Side-chain replacements in a minibinder against ribosome-binding factor A

The target is bacterial ribosome-binding factor A, a protein that helps the small ribosomal subunit mature. The site is a long helical stretch with exposed hydrophobic side chains flanked by charged ones, together with parts of a nearby sheet and the N-terminal helix.

Target sequence: MVDQARARRLAKRIVSIVGTAIEYEIKDPRLRFVTVTDAKVTGDLREATVYYTVMGETISAEPDFAGAAAGLEKAKGVLRSKVGAATGIKFTPTLSFVLDTVPDAAREMEQLLARARAVDERVAQVAANATHAGDADPYKPDPDEED

Starting binder, 63 residues forming two helices joined by a loop: MSLEEKTKKALKKLTESYKRYEERRREGEDEDYFSDENYEYLKNEFLRLLREAREAVEAYEAQ

Here is the predicted structure of the unmutated complex.
């Protein structure tokens, strides 16, 4: 029997339990910059996918994605056991770990905004340099506006 | 539409889709009709618009 509401409630609990365990209970340094962001549980409640992100040590440092994945694989059994203990459910779902692309996508969004602004600045600088030669025109009326 | 205008439009759609996704994620603790399908739809929409914005920005940079 498929029960989406039950699966979703269990998924929310898994995010909390696993996230807390990674932050405060697992001592593997490869997990220090790992954050659990979401989970999805199958309708039969037997399998859970845990989504995570990895940060670098500094803003400019590349995240250690391979180390994080290896650390999560090593901790998988302990984390599953903590889920079972905290929830008390009869059958604890197996855990799989998948990199959450949304935070990286959000970072790329910010980078795309910055890249577009850099082009805007380059275009404006070229236009300003051309007006030093006596040619106008940062703001000729748009044909639509003039008409 | 100019490349500048297309790029601005794509980036605006992208940022608005992320806001909708993030708001729904934060409200996911509420019992008011929140399903995996709606949440997944908002996530997939954001990722789709990211691809479109990337293409637009790349074209804008190349001009």
């Amino acid at each position: 029997m498929v029960d989406q509401a039950r699966a979703r409630r269990l998924a929310k609990r898994i995010v909390s339990i696993v996230g807390t365990a990674i932050e405060y209970e697992i001592k593997d340094p490869r997990l220090r910059f790992v954050t659990v962001t979401d989970a999805k549980v199958t309708g039969d409640l037997r399998e859970a996918t845990v989504y995570y992100t990895v940060m670098g040590e500094t803003i400019s440092a590349e995240p250690d994605f391979a180390g994080a994945a290896a650390g999560l694989e090593k901790a998988k059994g302990v984390l599953r056991s903590k889920v079972g203990a905290a929830t008390g459910i009869k059958f604890t779902p197996t855990l799989s770990f998948v990199l959450d692309t949304v935070p990286d996508a959000a970072r790329e969004m910010e980078q795309l905004l910055a890249r577009a602004r850099a082009v805007d600045e380059r275009v404006a600088q070229v236009a300003a340099n051309a007006t030093h030669a006596g040619d106008a025109d940062p703001y000729k009326p748009d044909p639509d506006e003039e008409d | 539409m100019s490349l500048e205008e297309k790029t601005k439009k794509a980036l605006k759609k992208l940022t608005e889709s992320y806001k909708r996704y993030e708001e729904r994620r934060r409200e996911g603790e509420d019992e008011d009709y929140f399903s995996d399908e709606n949440y997944e739809y908002l996530k997939n929409e954001f990722l789709r618009l990211l691809r479109e914005a990337r293409e637009a920005v790349e074209a804008y940079e190349a001009q």

All structures and binding outcomes here are computed, and none has been checked by experiment.

1. L14→E, in the binder's first helix, sends computed binding far down. L14 rests against target M109, whereas the glutamate design cannot be placed reliably on the target. The likely cost is burying a charge against a nonpolar side chain. The starting binder remains the working design.

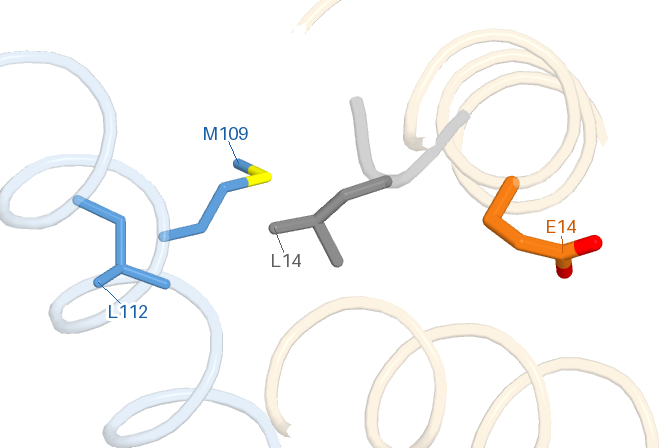
L14→E overlaid on the earlier pose near target M109 and L112, with the old side chain gray, the new one orange and target residues blue. Here and below, any dashes link polar atoms that lie close in one sampled model; the discussion ignores those that don't recur across predictions.

2. F46→I/L50→M, in the second helix, gives a much poorer predicted binder. F46 covers target A105 and A106, and L50 sits against target A105, E108 and M109. No dependable binding mode emerges after the change. Both replacements are hydrophobic, so shape probably matters too, though either could be responsible.

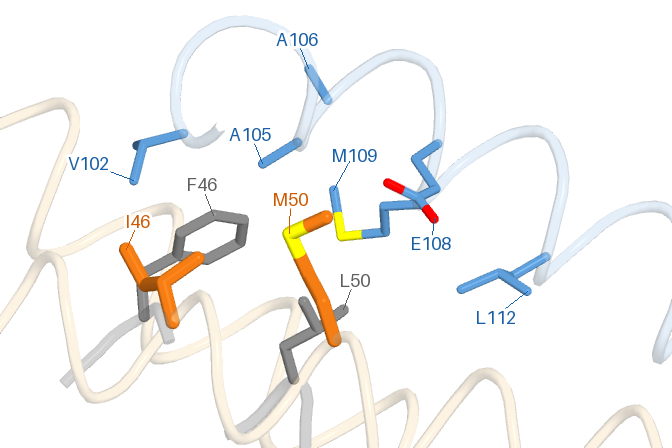
F46→I/L50→M beside target V102, A105, A106, E108, M109 and L112.

3. With L50→D, computed binding drops sharply. The leucine's packing against target A105, E108 and M109 gives way to an uncertain placement of the whole binder. Aspartate offers little nonpolar surface and would bring a negative charge close to target E108, both plausible penalties.

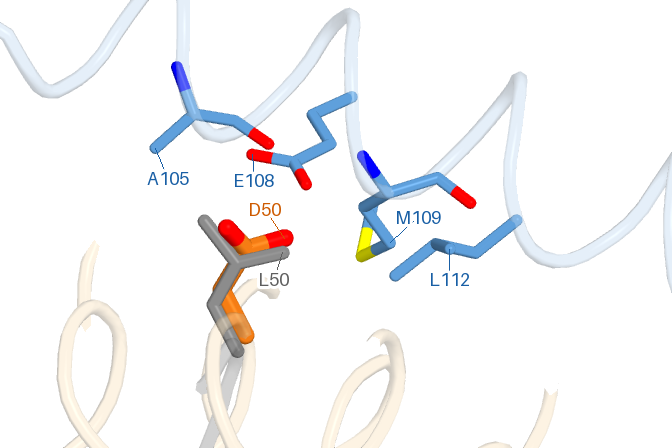
L50→D superimposed on the earlier pose, with target A105, E108, M109 and L112.

4. D36→N leaves computed binding about level. Early in the second helix, both side chains only graze target K40, which suggests that the aspartate's charge contributes little. The working design keeps D36.

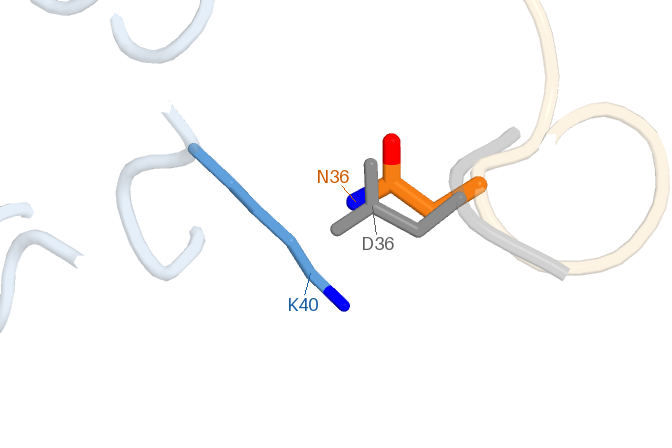
D36→N near target K40, with the old binder laid onto the new pose.

5. Y60→W makes no real difference to computed binding. Near the binder's C-terminus, Y60 lies against target V119 and D120 and hydrogen-bonds to the latter. Tryptophan keeps the packing, loses the bond and reaches target A116, perhaps an even trade. It is not carried forward.

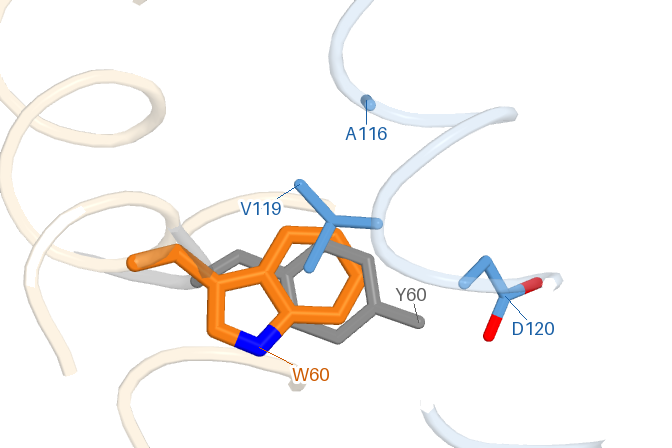
Y60→W with target A116, V119 and D120.

6. L47→M yields a comparable predicted binder. In the second helix, L47 only skims target T101 and A105, while the flexible methionine settles against both and against target V102. The extra contact brings no evident gain, and L47 stays.

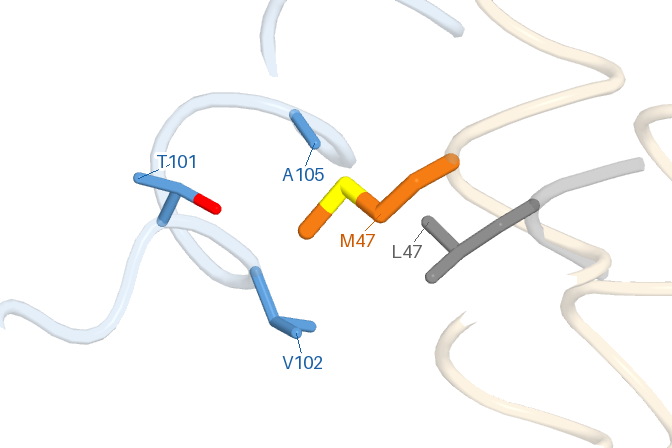
L47→M with target T101, V102 and A105.

7. K8→M/F34→A makes computed binding go down. In the first helix, K8 hardly reaches target D120, while methionine packs against target R122 and V123. In the loop, alanine gives up F34's light touch on target R8. Elsewhere, binder L11 trades target L112 for V123, binder T15 gains target A130, and binder E61 stops packing against target R115 and V119. The loss cannot be assigned to either replacement alone.

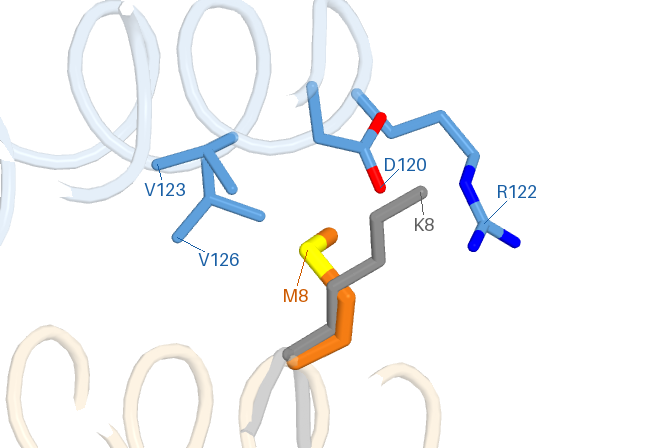
K8→M among target D120, R122, V123 and V126, with the old binder laid onto the new pose.

8. After T15→S, computed binding is essentially unchanged. T15, in the first helix, leans on target L113, and serine, a methyl group smaller, just brushes target M109 and L113. That packing appears dispensable here, but the working design stays as it is.

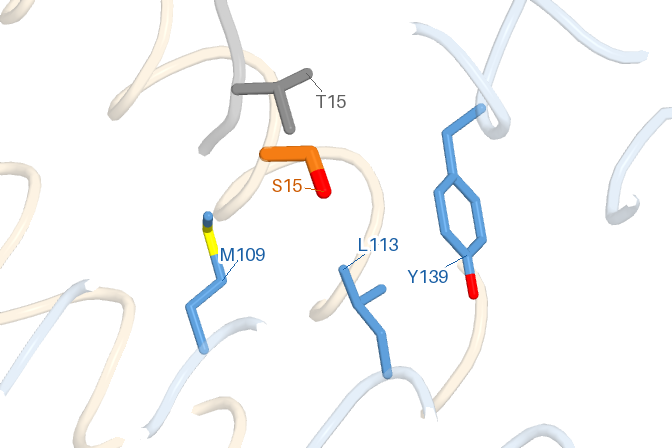
T15→S with target M109, L113 and Y139.

9. D36→E gives a better predicted binder. Aspartate makes glancing contact with target K40, and glutamate does so with both Q4 and K40 of the target. Since asparagine makes no difference here, the extra length may be what helps, although such faint contacts hardly explain the gain. This becomes the working design.

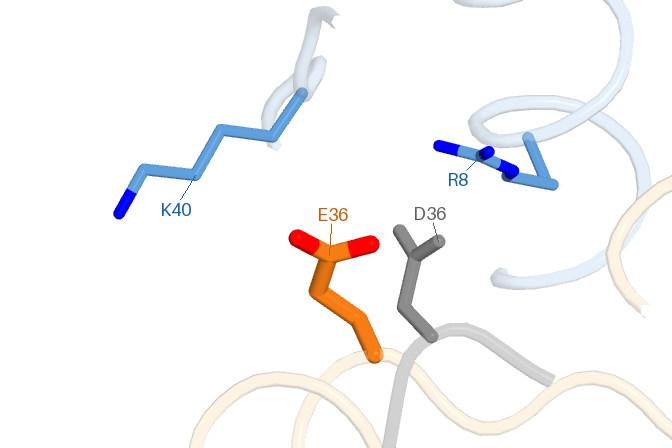
D36→E with target R8 and K40.

10. Y21→L lowers computed binding. Either side chain packs from the first helix against target V102, but with leucine, binder E29 no longer rests on target K12 and binder Y39 loses its hydrogen bond to target D38. The larger ring may help position the loop end of the binder. Y21 stays.

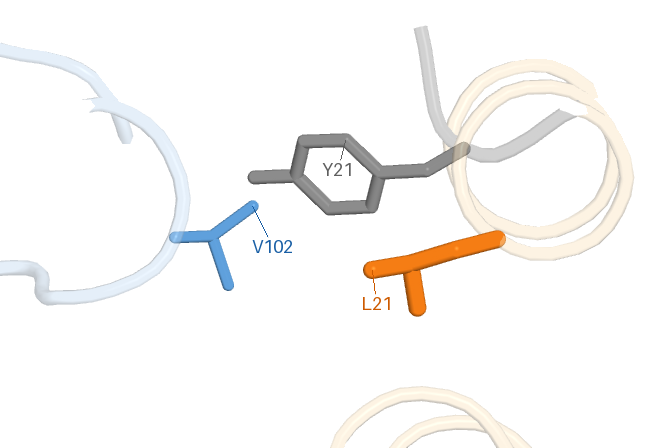
Y21→L against target V102.

11. L50→K/Q63→E is a poorer predicted binder. Lysine still packs against target A105 and E108 and forms a salt bridge with E108, but it leaves target M109. The binder's last residue, previously free of lasting contact, now grazes target R122, and binder F46 gains target V102. The salt bridge may not repay the lost hydrophobic packing, though Q63→E could also contribute.

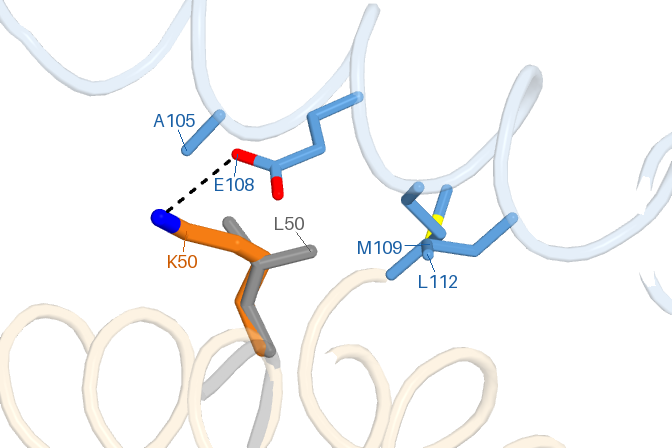
L50→K with target A105, E108, M109 and L112.

12. With K8→M/R26→Q, computed binding goes far up. Methionine again swaps a marginal contact with target D120 for packing against target R122 and V123, a natural fit for a long nonpolar side chain. At the end of the first helix, Q26 lightly meets target K12, where R26 had no stable partner. The binder shifts: its T15 reaches target A130, and its R25 gains backbone hydrogen bonds with target R8 and K12. Meanwhile binder L11 leaves target L112, and binder E29 leaves target K12. Neither replacement is tested alone, and the contrast with design 7 shows that the residues accompanying M8 matter. Both join E36 in the working design.

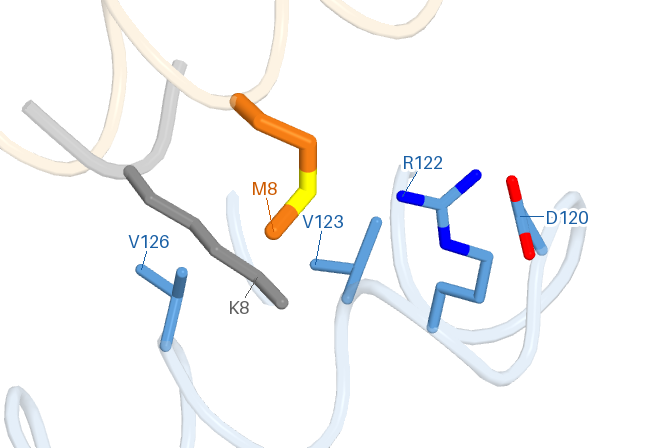
K8→M with target D120, R122, V123 and V126.

13. E22→W brings computed binding down steeply. E22, in the first helix, has no persistent target contact, and tryptophan only skims target A133. Binder R25 loses its backbone hydrogen bond with target K12, and binder Y39 its packing against target D38. The replacement may unsettle the binder's seating, costing contacts some distance away.

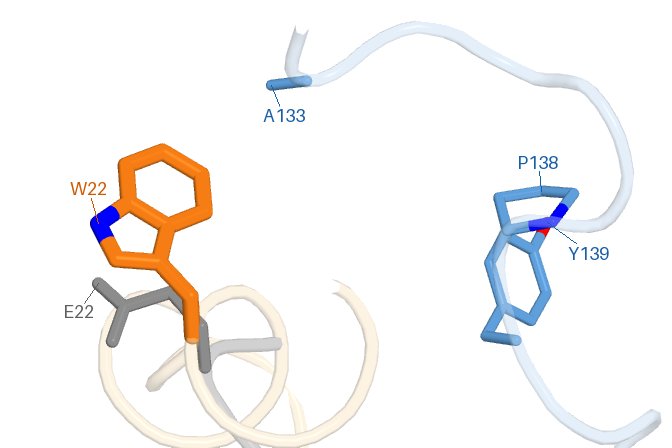
E22→W near target A133, P138 and Y139.

14. L11→I/A53→I makes a far poorer predicted binder. In the working design, L11 on the first helix packs against target L113 and V123, and A53 on the second just reaches target L112. The new design has no trustworthy placement. Isoleucine's branching near the backbone might fit badly at 11, or its bulk might crowd 53.

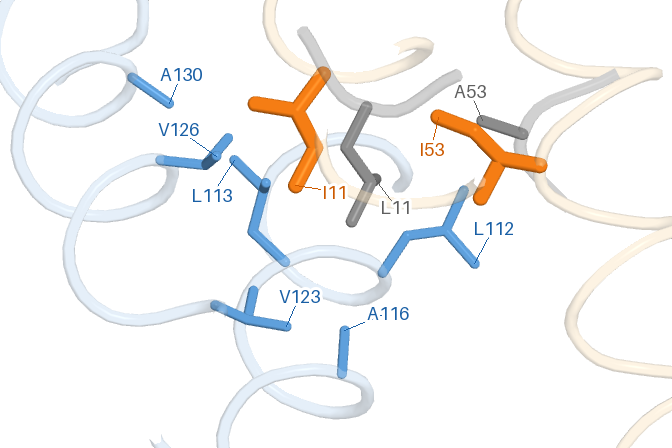
L11→I/A53→I overlaid on the earlier pose, with target L112, L113, A116, V123, V126 and A130.

15. E22→D/E27→A causes a large fall in computed binding. D22 picks up faint contacts with target A133 and P138. In the loop, A27 lacks the backbone hydrogen bond that E27 makes with target K12, and binder R25 loses its bond to the backbone of target T37. Alanine has the same backbone groups, so a change in local geometry seems likely, from either replacement.

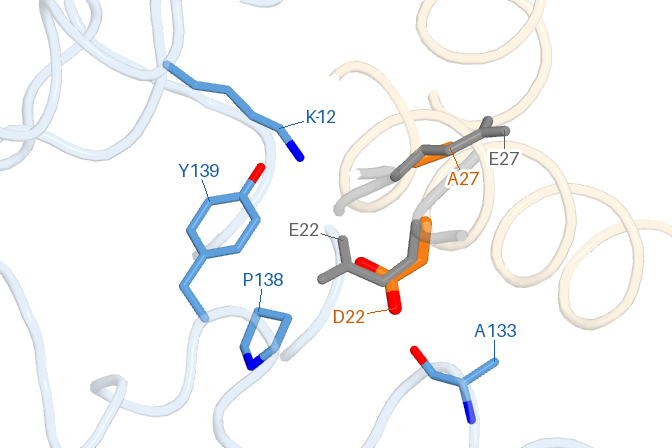
E22→D/E27→A with target K12, A133, P138 and Y139.

16. E22→L/Y39→F is a much poorer predicted binder. L22 gains packing against target H132. Y39, in the second helix, both packs against and hydrogen-bonds to target R8 and D38, while phenylalanine, lacking the hydroxyl, scarcely meets D38. Binder R25 also loses its backbone bonds with target R8 and K12 and its packing against target D38. The hydroxyl is a tempting explanation, but design 13 shows that changing E22 alone can be costly.

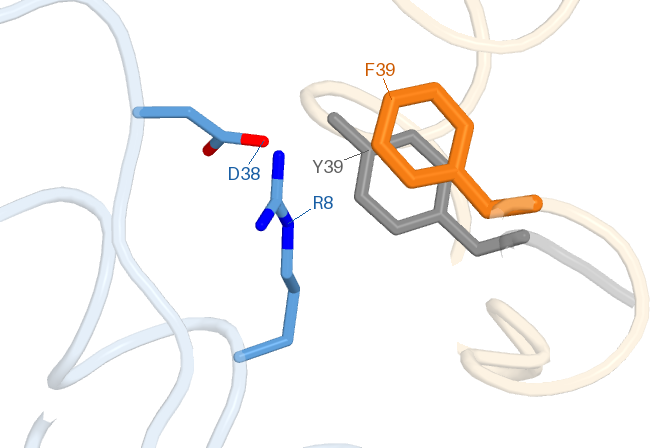
Y39→F with target R8 and D38.

17. Y39→W sends computed binding far down. Tryptophan loses the tyrosine's bonds to target R8 and D38 and keeps only a slight touch on D38. Binder E29 gains a backbone hydrogen bond with target K12, but binder R25 loses its bonds with target R8, K12 and T37. Together with design 16, this suggests that the polar patch needs a well-placed hydroxyl as well as a ring.

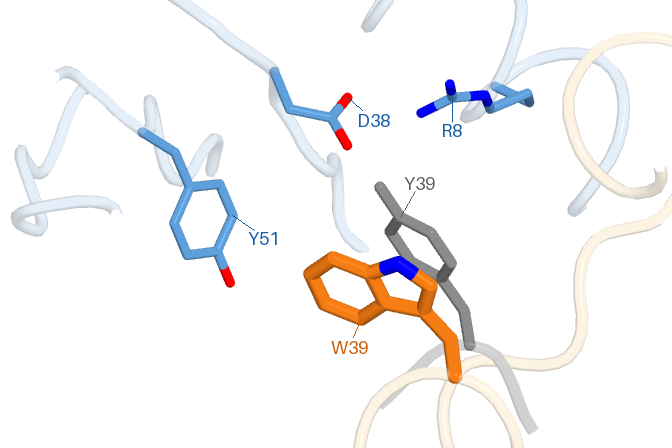
Y39→W with target R8, D38 and Y51.

18. With M8→K/L50→S, computed binding goes down. Lysine gives up the methionine's packing against target R122 and V123. Serine only brushes target A105 and L112, where leucine covered A105, E108 and M109. The binder shifts, bringing its L11 onto target L112, its E61 onto target R115, and its T15 from target A130 to M109. Both replacements remove nonpolar contact, and either could account for the decline.

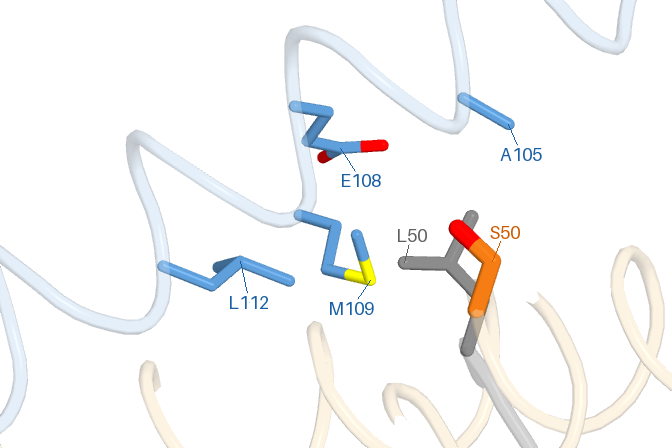
L50→S with target A105, E108, M109 and L112.

The best overall is design 12, which carries K8→M/R26→Q/D36→E and is a far better predicted binder than the start.

Final sequence: MSLEEKTMKALKKLTESYKRYEERRQEGEDEDYFSEENYEYLKNEFLRLLREAREAVEAYEAQ

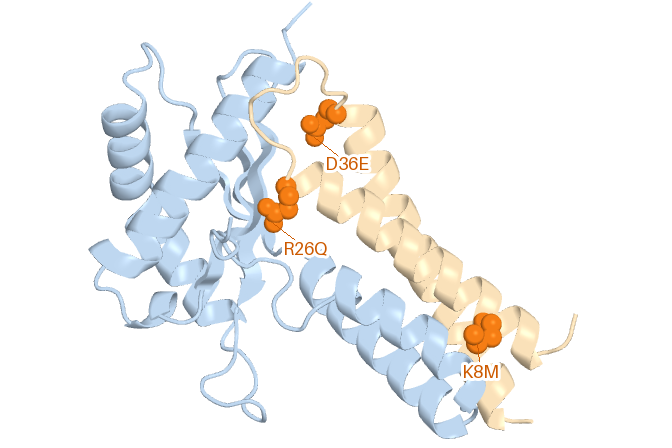
The final complex, with the target pale blue, the binder pale orange and the side chains of K8→M/R26→Q/D36→E as orange spheres.

Along the target's long helical stretch, the predictions favor a well-fitted hydrophobic face: binder L11, L14, Y18, Y21, F46, L50 and V57, with tyrosine or tryptophan at 60. M8 extends that face to target R122 and V123, though its benefit appears only alongside Q26, F34 and E36. At the edges, binder E4, R54 and E61 form salt bridges with target R122, E108 and R115, respectively, but are never varied.

Around the loop, the predictions favor glutamate at binder position 36, tyrosine at 39 for bonding to target R8 and D38, and intact hydrogen bonds from binder R25 and E27. They also favor keeping binder E22, despite its lack of direct contact. They disfavor acidic residues at binder positions 14 and 50, leucine at 21 and tryptophan at 22 or 39, and they suggest caution even with swaps among hydrophobic side chains in the packed center.